The target is the zinc-finger domain-containing IS204/IS1001/IS1096/IS1165 transposase from Bifidobacterium, possibly just one domain of it: MDTTMLFTAALQLVDPWHVTDVEFRDTDAGERELHITIRYGPGSRFHCPEASCPEEARPVHDVRERVWRHLNFFQCKAFIHASVPRVACPEHGVKTVTVPWARPGSGFTLDWLQCIRQSDEGRMT

The starting design is a helical minibinder of 83 residues: SLETFRREIERLRRAARTGSTKEKVYILADMMTLRNALMMYKAARGGKEDPEENEILERLADLFIALLEEVARAEKAEAAANQ

This is the structural model for those sequences.
Amino acid sequence: MDTTMLFTAALQLVDPWHVTDVEFRDTDAGERELHITIRYGPGSRFHCPEASCPEEARPVHDVRERVWRHLNFFQCKAFIHASVPRVACPEHGVKTVTVPWARPGSGFTLDWLQCIRQSDEGRMT
Amino acid sequence: SLETFRREIERLRRAARTGSTKEKVYILADMMTLRNALMMYKAARGGKEDPEENEILERLADLFIALLEEVARAEKAEAAANQ
């Protein structure tokens, strides 16, 4: 296990989403910021985000780079960087895929989950 | 209790001095577990600010960040050496 796998588990990410980079940055004010980069696997398909859309998962139309302010990591500000895919839905046009870390009302967990246990029975939830 | 959190932080600090890079990633995971336990402790008490709890959390954060930077650097160096 490496640090990107640790943070993939800590953010409770599931396929196709995974962390590819973790970096601390110092601000001019002397604060430390955690910057996490999330990507999806090549060839990933995504459903149209419109409620009750019956369309099957579709290939990526294009991507938009975005940054979110995430829950603080300890007392550090945390930022998520991702290439967010859009899909071309036959019914709804080009739509931005819903990412798991920014859903309205779902919130992030209070916990950064332990991704490893002393046994192999540990798992991300 | 807060004394229990202090003991665990010190145990993890000492363990981090001697482990392999792989072992240090497990120590980072343990530090995350300890952080989560402290956050649950704070939530159970209504989430009010407590300087002692904040000091413990800051110490754990400092240790985690320092260890993470060390491990990430070692992982990158190891990857470069294998290319």
């Amino acid at each position: 296990m490496d640090t990107t796998m640790l943070f993939t588990a800590a953010l409770q990410l599931v396929d196709p989403w995974h962390v590819t980079d973790v970096e601390f940055r110092d601000t001019d004010a002397g604060e430390r910021e955690l910057h996490i980069t999330i990507r999806y696997g090549p060839g990933s398909r995504f459903h149209c985000p419109e409620a009750s859309c019956p369309e099957e998962a579709r290939p990526v139309h294009d991507v938009r780079e975005r940054v979110w302010r995430h829950l603080n990591f300890f007392q550090c500000k945390a930022f998520i960087h991702a290439s967010v895919p859009r899909v071309a839905c036959p019914e709804h046009g080009v739509k931005t895929v819903t990412v798991p870390w920014a859903r309205p009302g779902s919130g992030f967990t209070l916990d950064w989950l332990q991704c490893i246990r002393q046994s192999d029975e540990g798992r991300m939830t | 209790s807060l004394e229990t959190f202090r003991r665990e932080i010190e145990r993890l600090r000492r363990a981090a001095r001697t482990g392999s890079t792989k072992e240090k990633v497990y120590i980072l995971a343990d530090m995350m577990t300890l952080r989560n336990a402290l956050m649950m402790y704070k939530a159970a008490r209504g989430g009010k600010e407590d300087p002692e709890e904040n000091e413990i959390l800051e110490r754990l954060a400092d240790l985690f960040i320092a260890l993470l930077e060390e491990v990430a650097r070692a992982e990158k160096a190891e990857a470069a050496a294998n290319q």

The site is largely hydrophobic. The target's L6, F7 and A10 lie on a helix, F24 on a strand, and F73 and F74 in a loop, with polar residues such as T3, R32 and Q75 nearby. The binder meets this surface with its second and third helices. All structures and binding effects described here come from evaluating computer-modelled interfaces, and none is measured. Each step makes a substitution in the reference, the best design so far, which at first is the starting design.

What happens with A61→V, where the binder's small alanine on helix 3 rests against the target's F74? The substitution is predicted to diminish binding. Valine touches both F74 and Q75 of the target, but the binder's L57 loses target F74 and its F64 loses target F7. A branched side chain may be too bulky for this close approach, so alanine stays.

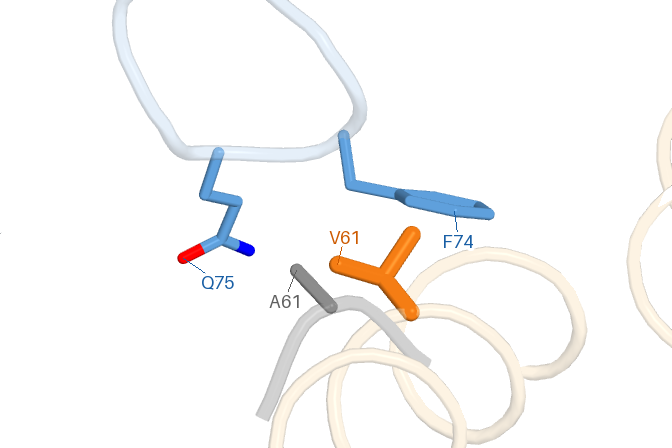
A61→V beside target F74 and Q75, with the old side chain in gray, the new one in orange and the target's residues in blue. Only one of the repeated predictions is pictured each time, with dashes for its possible hydrogen bonds; the discussion ignores those that don't recur across predictions.

On binder helix 2, R35 lies against the target's F74 and hydrogen-bonds to the backbone of its N72. How does R35→Y fare? It is predicted to boost binding and becomes the reference. Tyrosine keeps the contact with target F74 and hydrogen-bonds to that residue's backbone instead. The binder's M32 also gains contact with F74, while its L57 loses it. The likely advantage is a side chain that suits both the nonpolar ring and the polar backbone of the same target residue.

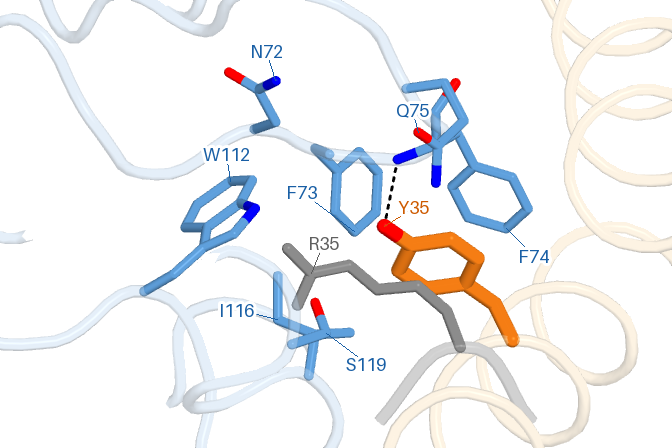
R35→Y with the target's N72, F73, F74 and Q75, among other neighbours.

Does side-chain shape matter in L68→I, where the helix 3 leucine meets the target's T3, F7 and F24? The variant is a poorer predicted binder, and leucine stays. Isoleucine retains F7 and F24 but loses T3, and the binder's V25 and M32 give up contacts with the target helix that carries L6. The two side chains are equal in size, so branching nearer the backbone probably spoils the fit.

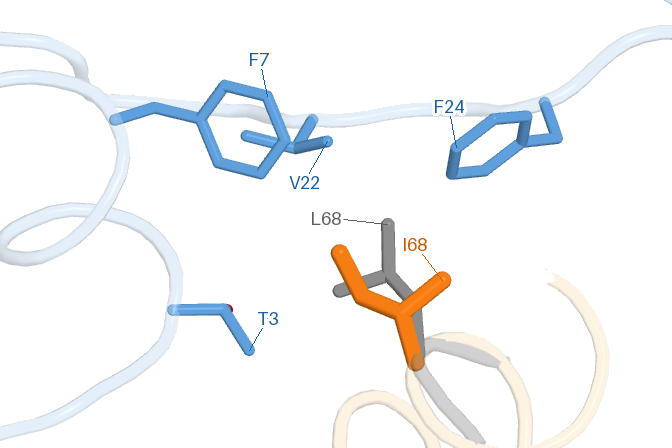
L68→I with target T3, F7, V22 and F24.

The binder's K22, on helix 2, only grazes the target's M1. What does an aromatic ring do here, in K22→F? Predicted binding is about the same, and the reference stands. Phenylalanine makes equally faint contact with M1, which suggests that too little target surface is within reach for a hydrophobic group to bury itself.

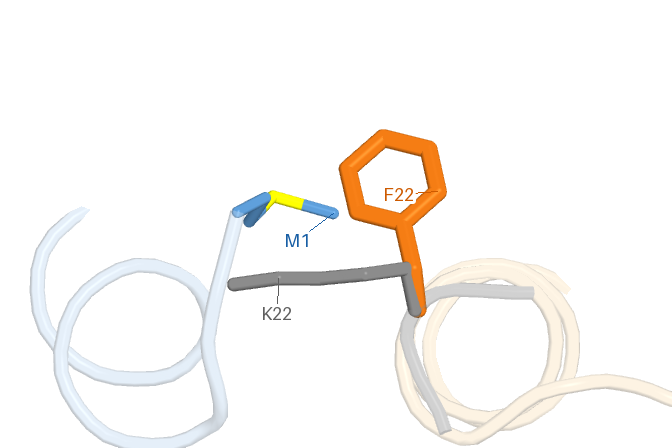
K22→F near target M1.

What follows from Y35→F, given that the binder's tyrosine both touches the target's F74 and bonds to its backbone? Removing the hydroxyl is predicted to diminish binding, so tyrosine is kept. The ring still meets F74, but the hydrogen bond is gone, the binder shifts, and its M32 loses contact with that target residue. The comparison suggests that the hydroxyl helps to position the binder in a way the ring alone does not.

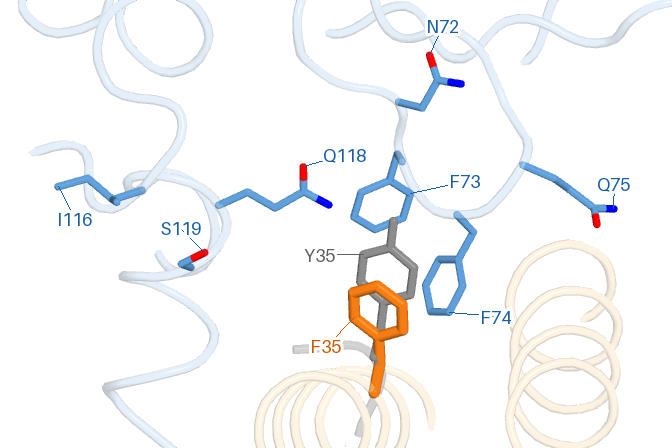
Y35→F with target residues including N72, F73, F74 and Q75.

The binder's L60 leans on the target's F74 from helix 3. How does the design respond to L60→G, which removes the side chain? It is a poorer predicted binder, and the substitution is dropped. Glycine hardly reaches F74, and the binder's M32 again loses its contact there. Reduced hydrophobic cover is a likely cause, and the flexibility of glycine may also loosen the helix.

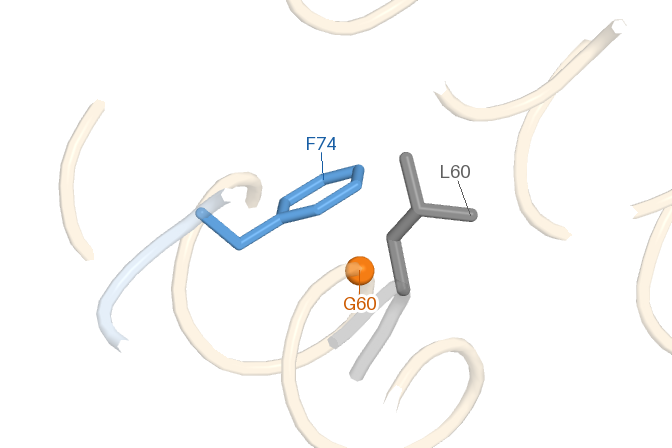
L60→G beside target F74.

What about N36→M, at a helix 2 asparagine that lightly brushes the target's C115 and I116? The prediction hardly moves, and asparagine remains. Methionine makes no consistent contact with the target, so its longer, nonpolar side chain apparently has nothing to settle against.

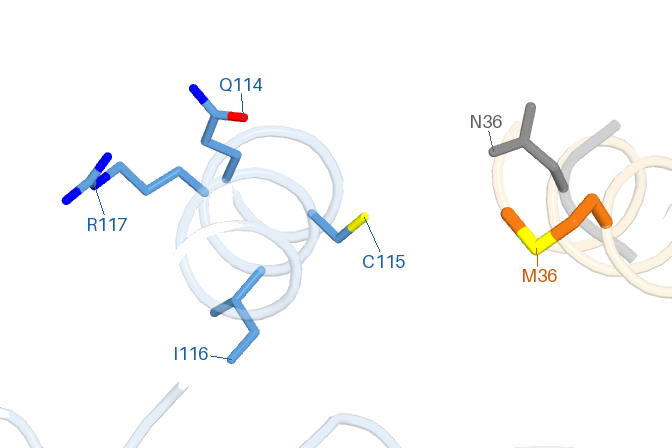
N36→M near target Q114, C115, I116 and R117.

On binder helix 3, I65 sits among the target's F24, R32 and C76. What does the much larger side chain of I65→W bring? It is predicted to diminish binding, leaving the reference as it is. Tryptophan touches the same target residues, while the binder's V71 loses target T3. The ring finds no new partner and may nudge the later part of the helix away.

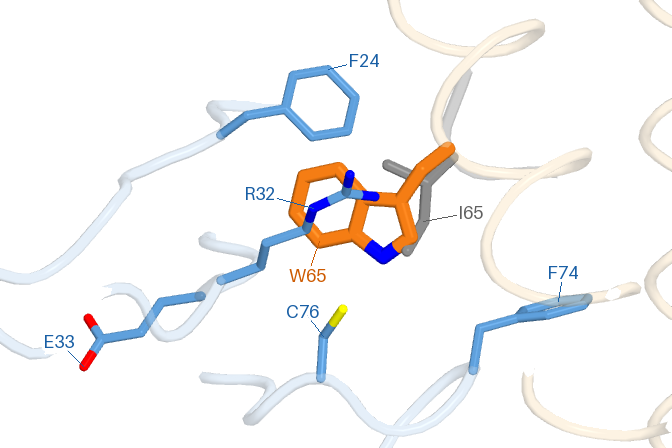
I65→W with target F24, R32, E33, F74 and C76.

The binder's F64, also on helix 3, meets the target's aromatic F7, F73 and F74. What comes of exchanging its ring for a smaller, aliphatic group in F64→I? The result is a better predicted binder and the new reference. Isoleucine keeps F73 and F74, gives up F7, and the binder changes position. Its Y26 now reaches target M124, its N36 reaches target L110, and its D62 hydrogen-bonds to target Q75, while its M32 leaves target L6, F7 and A10. The benefit plausibly comes from this new seating as a whole, since no single contact can be given the credit.

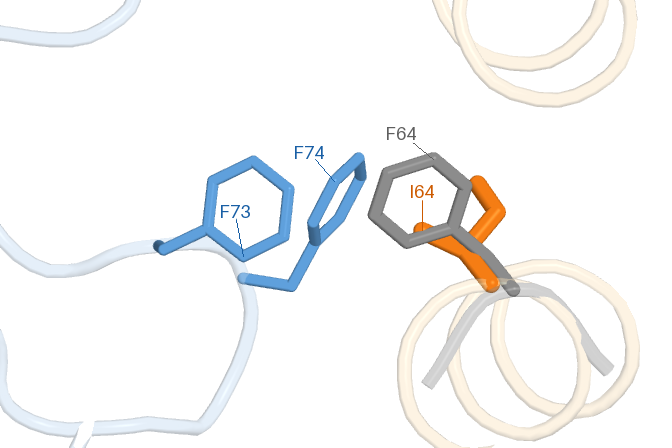
F64→I with target F73 and F74, the old binder overlaid on the new pose.

In this new arrangement, the binder's A61 still rests on the target's F74. How does a polar amide do there, with A61→N? It is predicted to diminish binding and is not kept. Asparagine leaves F74 to touch target Q75 and bond to its backbone. Meanwhile the binder's D62 loses its own bond to Q75, its Y26 loses target M124, and its I65 loses target C76. As with valine, extra bulk seems to disturb the neighbours, and a new hydrogen bond does not make up for that.

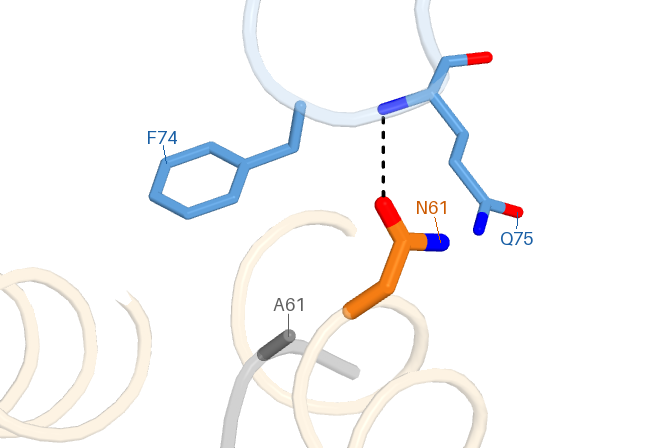
A61→N beside target F74 and Q75.

Next along helix 3, the binder's D62 hydrogen-bonds to the target's Q75. What is the effect of D62→Y? Predicted binding is essentially unchanged, and aspartate stays. Tyrosine loses the bond and only skims Q75. That bond therefore seems to contribute little, perhaps because water can satisfy these polar groups about as well.

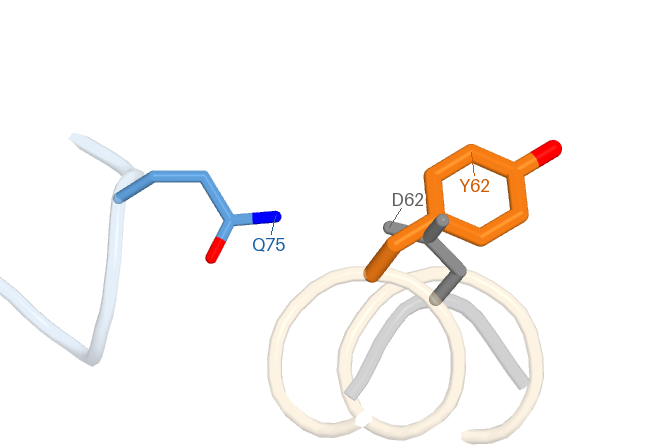
D62→Y beside target Q75.

Back on helix 2, how does K22→S compare with a lysine that scarcely reaches the target's M1? The two are about equal as predicted binders, so the reference keeps lysine. Serine does form a hydrogen bond to the backbone of M1. Chain ends are often mobile and exposed to water, which may explain why the bond brings no clear benefit.

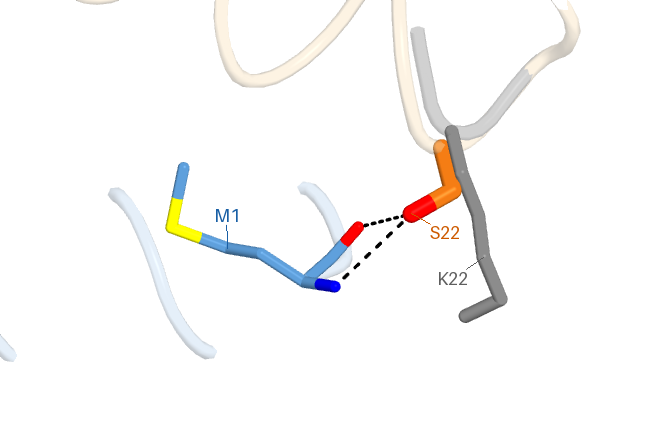
K22→S near target M1.

The binder's A72, on helix 3, makes only glancing contact with the target's T3 and V22. What does lengthening it with A72→L do? The substitution is predicted to boost binding and joins the reference. Leucine nestles against target T3, V22 and F24, probably filling space that alanine leaves empty. This appears to outweigh the contacts lost between binder Y26 and target M124, binder N36 and target L110, and binder E75 and target D2.

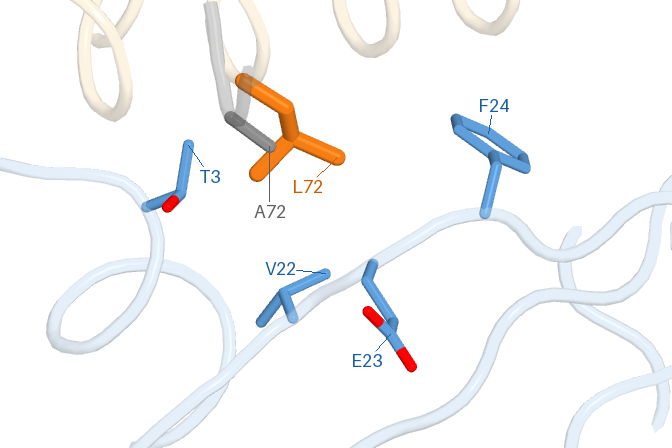
A72→L with target T3, V22, E23 and F24.

With that leucine touching the target's T3, V22 and F24, where does L72→F lead? It gives a far poorer predicted binder, and leucine is retained. Phenylalanine keeps those partners and adds target E23 and L34, while the binder's A29 gains target W112. The contacts alone do not explain the drop. One possibility is that the rigid ring overfills a space that suits leucine, touching more residues at the cost of strain.

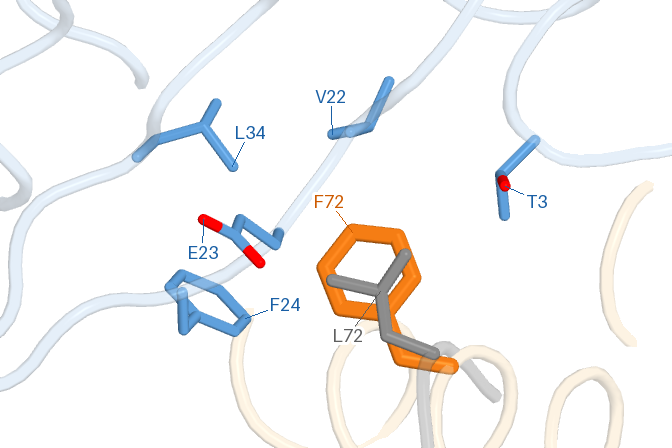
L72→F with target T3, V22, E23, F24 and L34.

The binder's K22 still only brushes the target's M1. How does K22→S behave now that the reference carries L72? Once more, predicted binding stays about level and the substitution is not adopted. Serine again bonds to the backbone of M1, supporting the inference that this bond is worth little in either background.

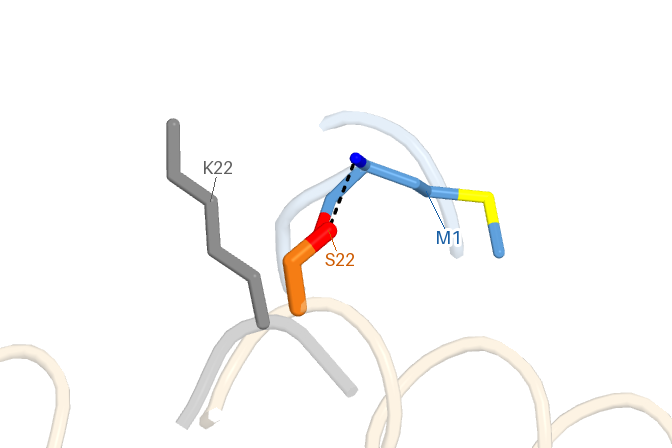
K22→S in the design carrying L72, shown with target M1.

The binder's L68 now lies among the target's F7, F24 and F73. What happens when L68→K gives it a longer, positively charged side chain? This is predicted to diminish binding greatly, and leucine stays. The variant cannot be placed reliably on the target, so no new contacts can be described. The likely problem is the cost of stripping water from a charge and burying it among nonpolar rings without an acidic partner.

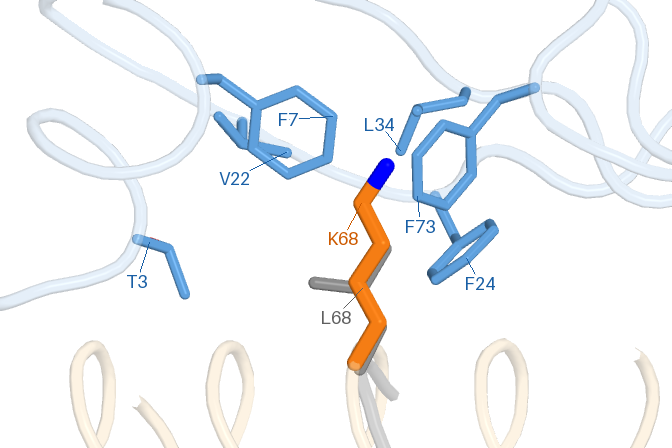
L68→K with target T3, F7, V22, F24, L34 and F73, the variant overlaid on the earlier design's pose.

What does a branched hydrophobic residue do in K22→I, replacing the lysine at the fringe of the target's M1? It makes no appreciable difference to predicted binding, and the reference holds. Isoleucine remains just within reach of M1, although the binder's L68 picks up target L34. Together with phenylalanine and serine, this suggests that position 22 is too peripheral for its chemistry to matter much.

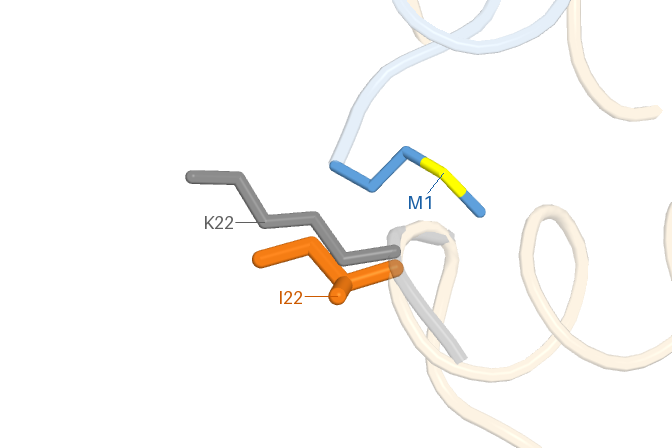
K22→I near target M1, the old binder overlaid on the new pose.

How does A61→S fare, adding a hydroxyl to the binder alanine that sits against the target's F74? The variant is a comparable predicted binder, so alanine remains. Serine preserves the F74 contact and hydrogen-bonds to target Q75. Set beside valine and asparagine, it suggests that small size matters more than polarity at this position.

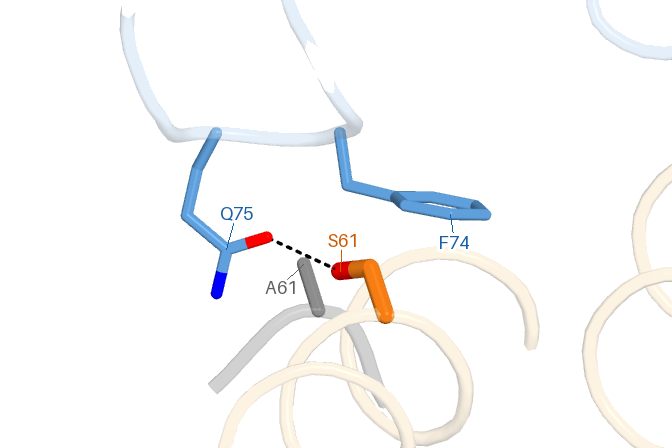
A61→S beside target F74 and Q75.

The best design overall carries R35→Y, F64→I and A72→L. It is a far better predicted binder than the start, and its interface is modelled with confidence. Its sequence is: SLETFRREIERLRRAARTGSTKEKVYILADMMTLYNALMMYKAARGGKEDPEENEILERLADLIIALLEEVLRAEKAEAAANQ

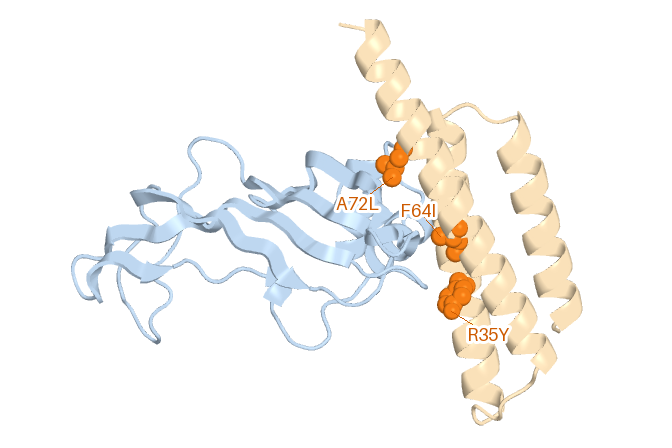
The whole final complex, with the target in pale blue, the binder in pale orange and the side chains that differ from the start as orange spheres.

For this target, the predictions favor closely fitted hydrophobic side chains along binder helix 3. Isoleucine at 64 meets the target's F73 and F74, isoleucine at 65 its F24, F73 and C76, leucine at 68 its F7, F24 and F73, and leucine at 72 its T3, V22 and F24. Around target F74, they favor a small alanine or serine at binder position 61, leucine over glycine at 60, and tyrosine over arginine or phenylalanine at 35. That tyrosine still touches F74 in the final model, although its earlier backbone hydrogen bond is not evident there.

The binder's V25, L28 and M32 extend the nonpolar surface, while its D30 and E69 form salt bridges with target R117 and R32, respectively, and its E75 hydrogen-bonds to target T3. No step tests these positions directly. Binder positions 22, 36 and 62 appear indifferent to the substitutions tried.

Above all, the predictions argue against lysine at binder position 68 and phenylalanine at 72. They also disfavor isoleucine at 68, tryptophan at 65, and valine or asparagine at 61. What they favor is matching each side chain's size and shape to the target's aromatic surface, since an extra contact or hydrogen bond does not by itself make a better predicted binder.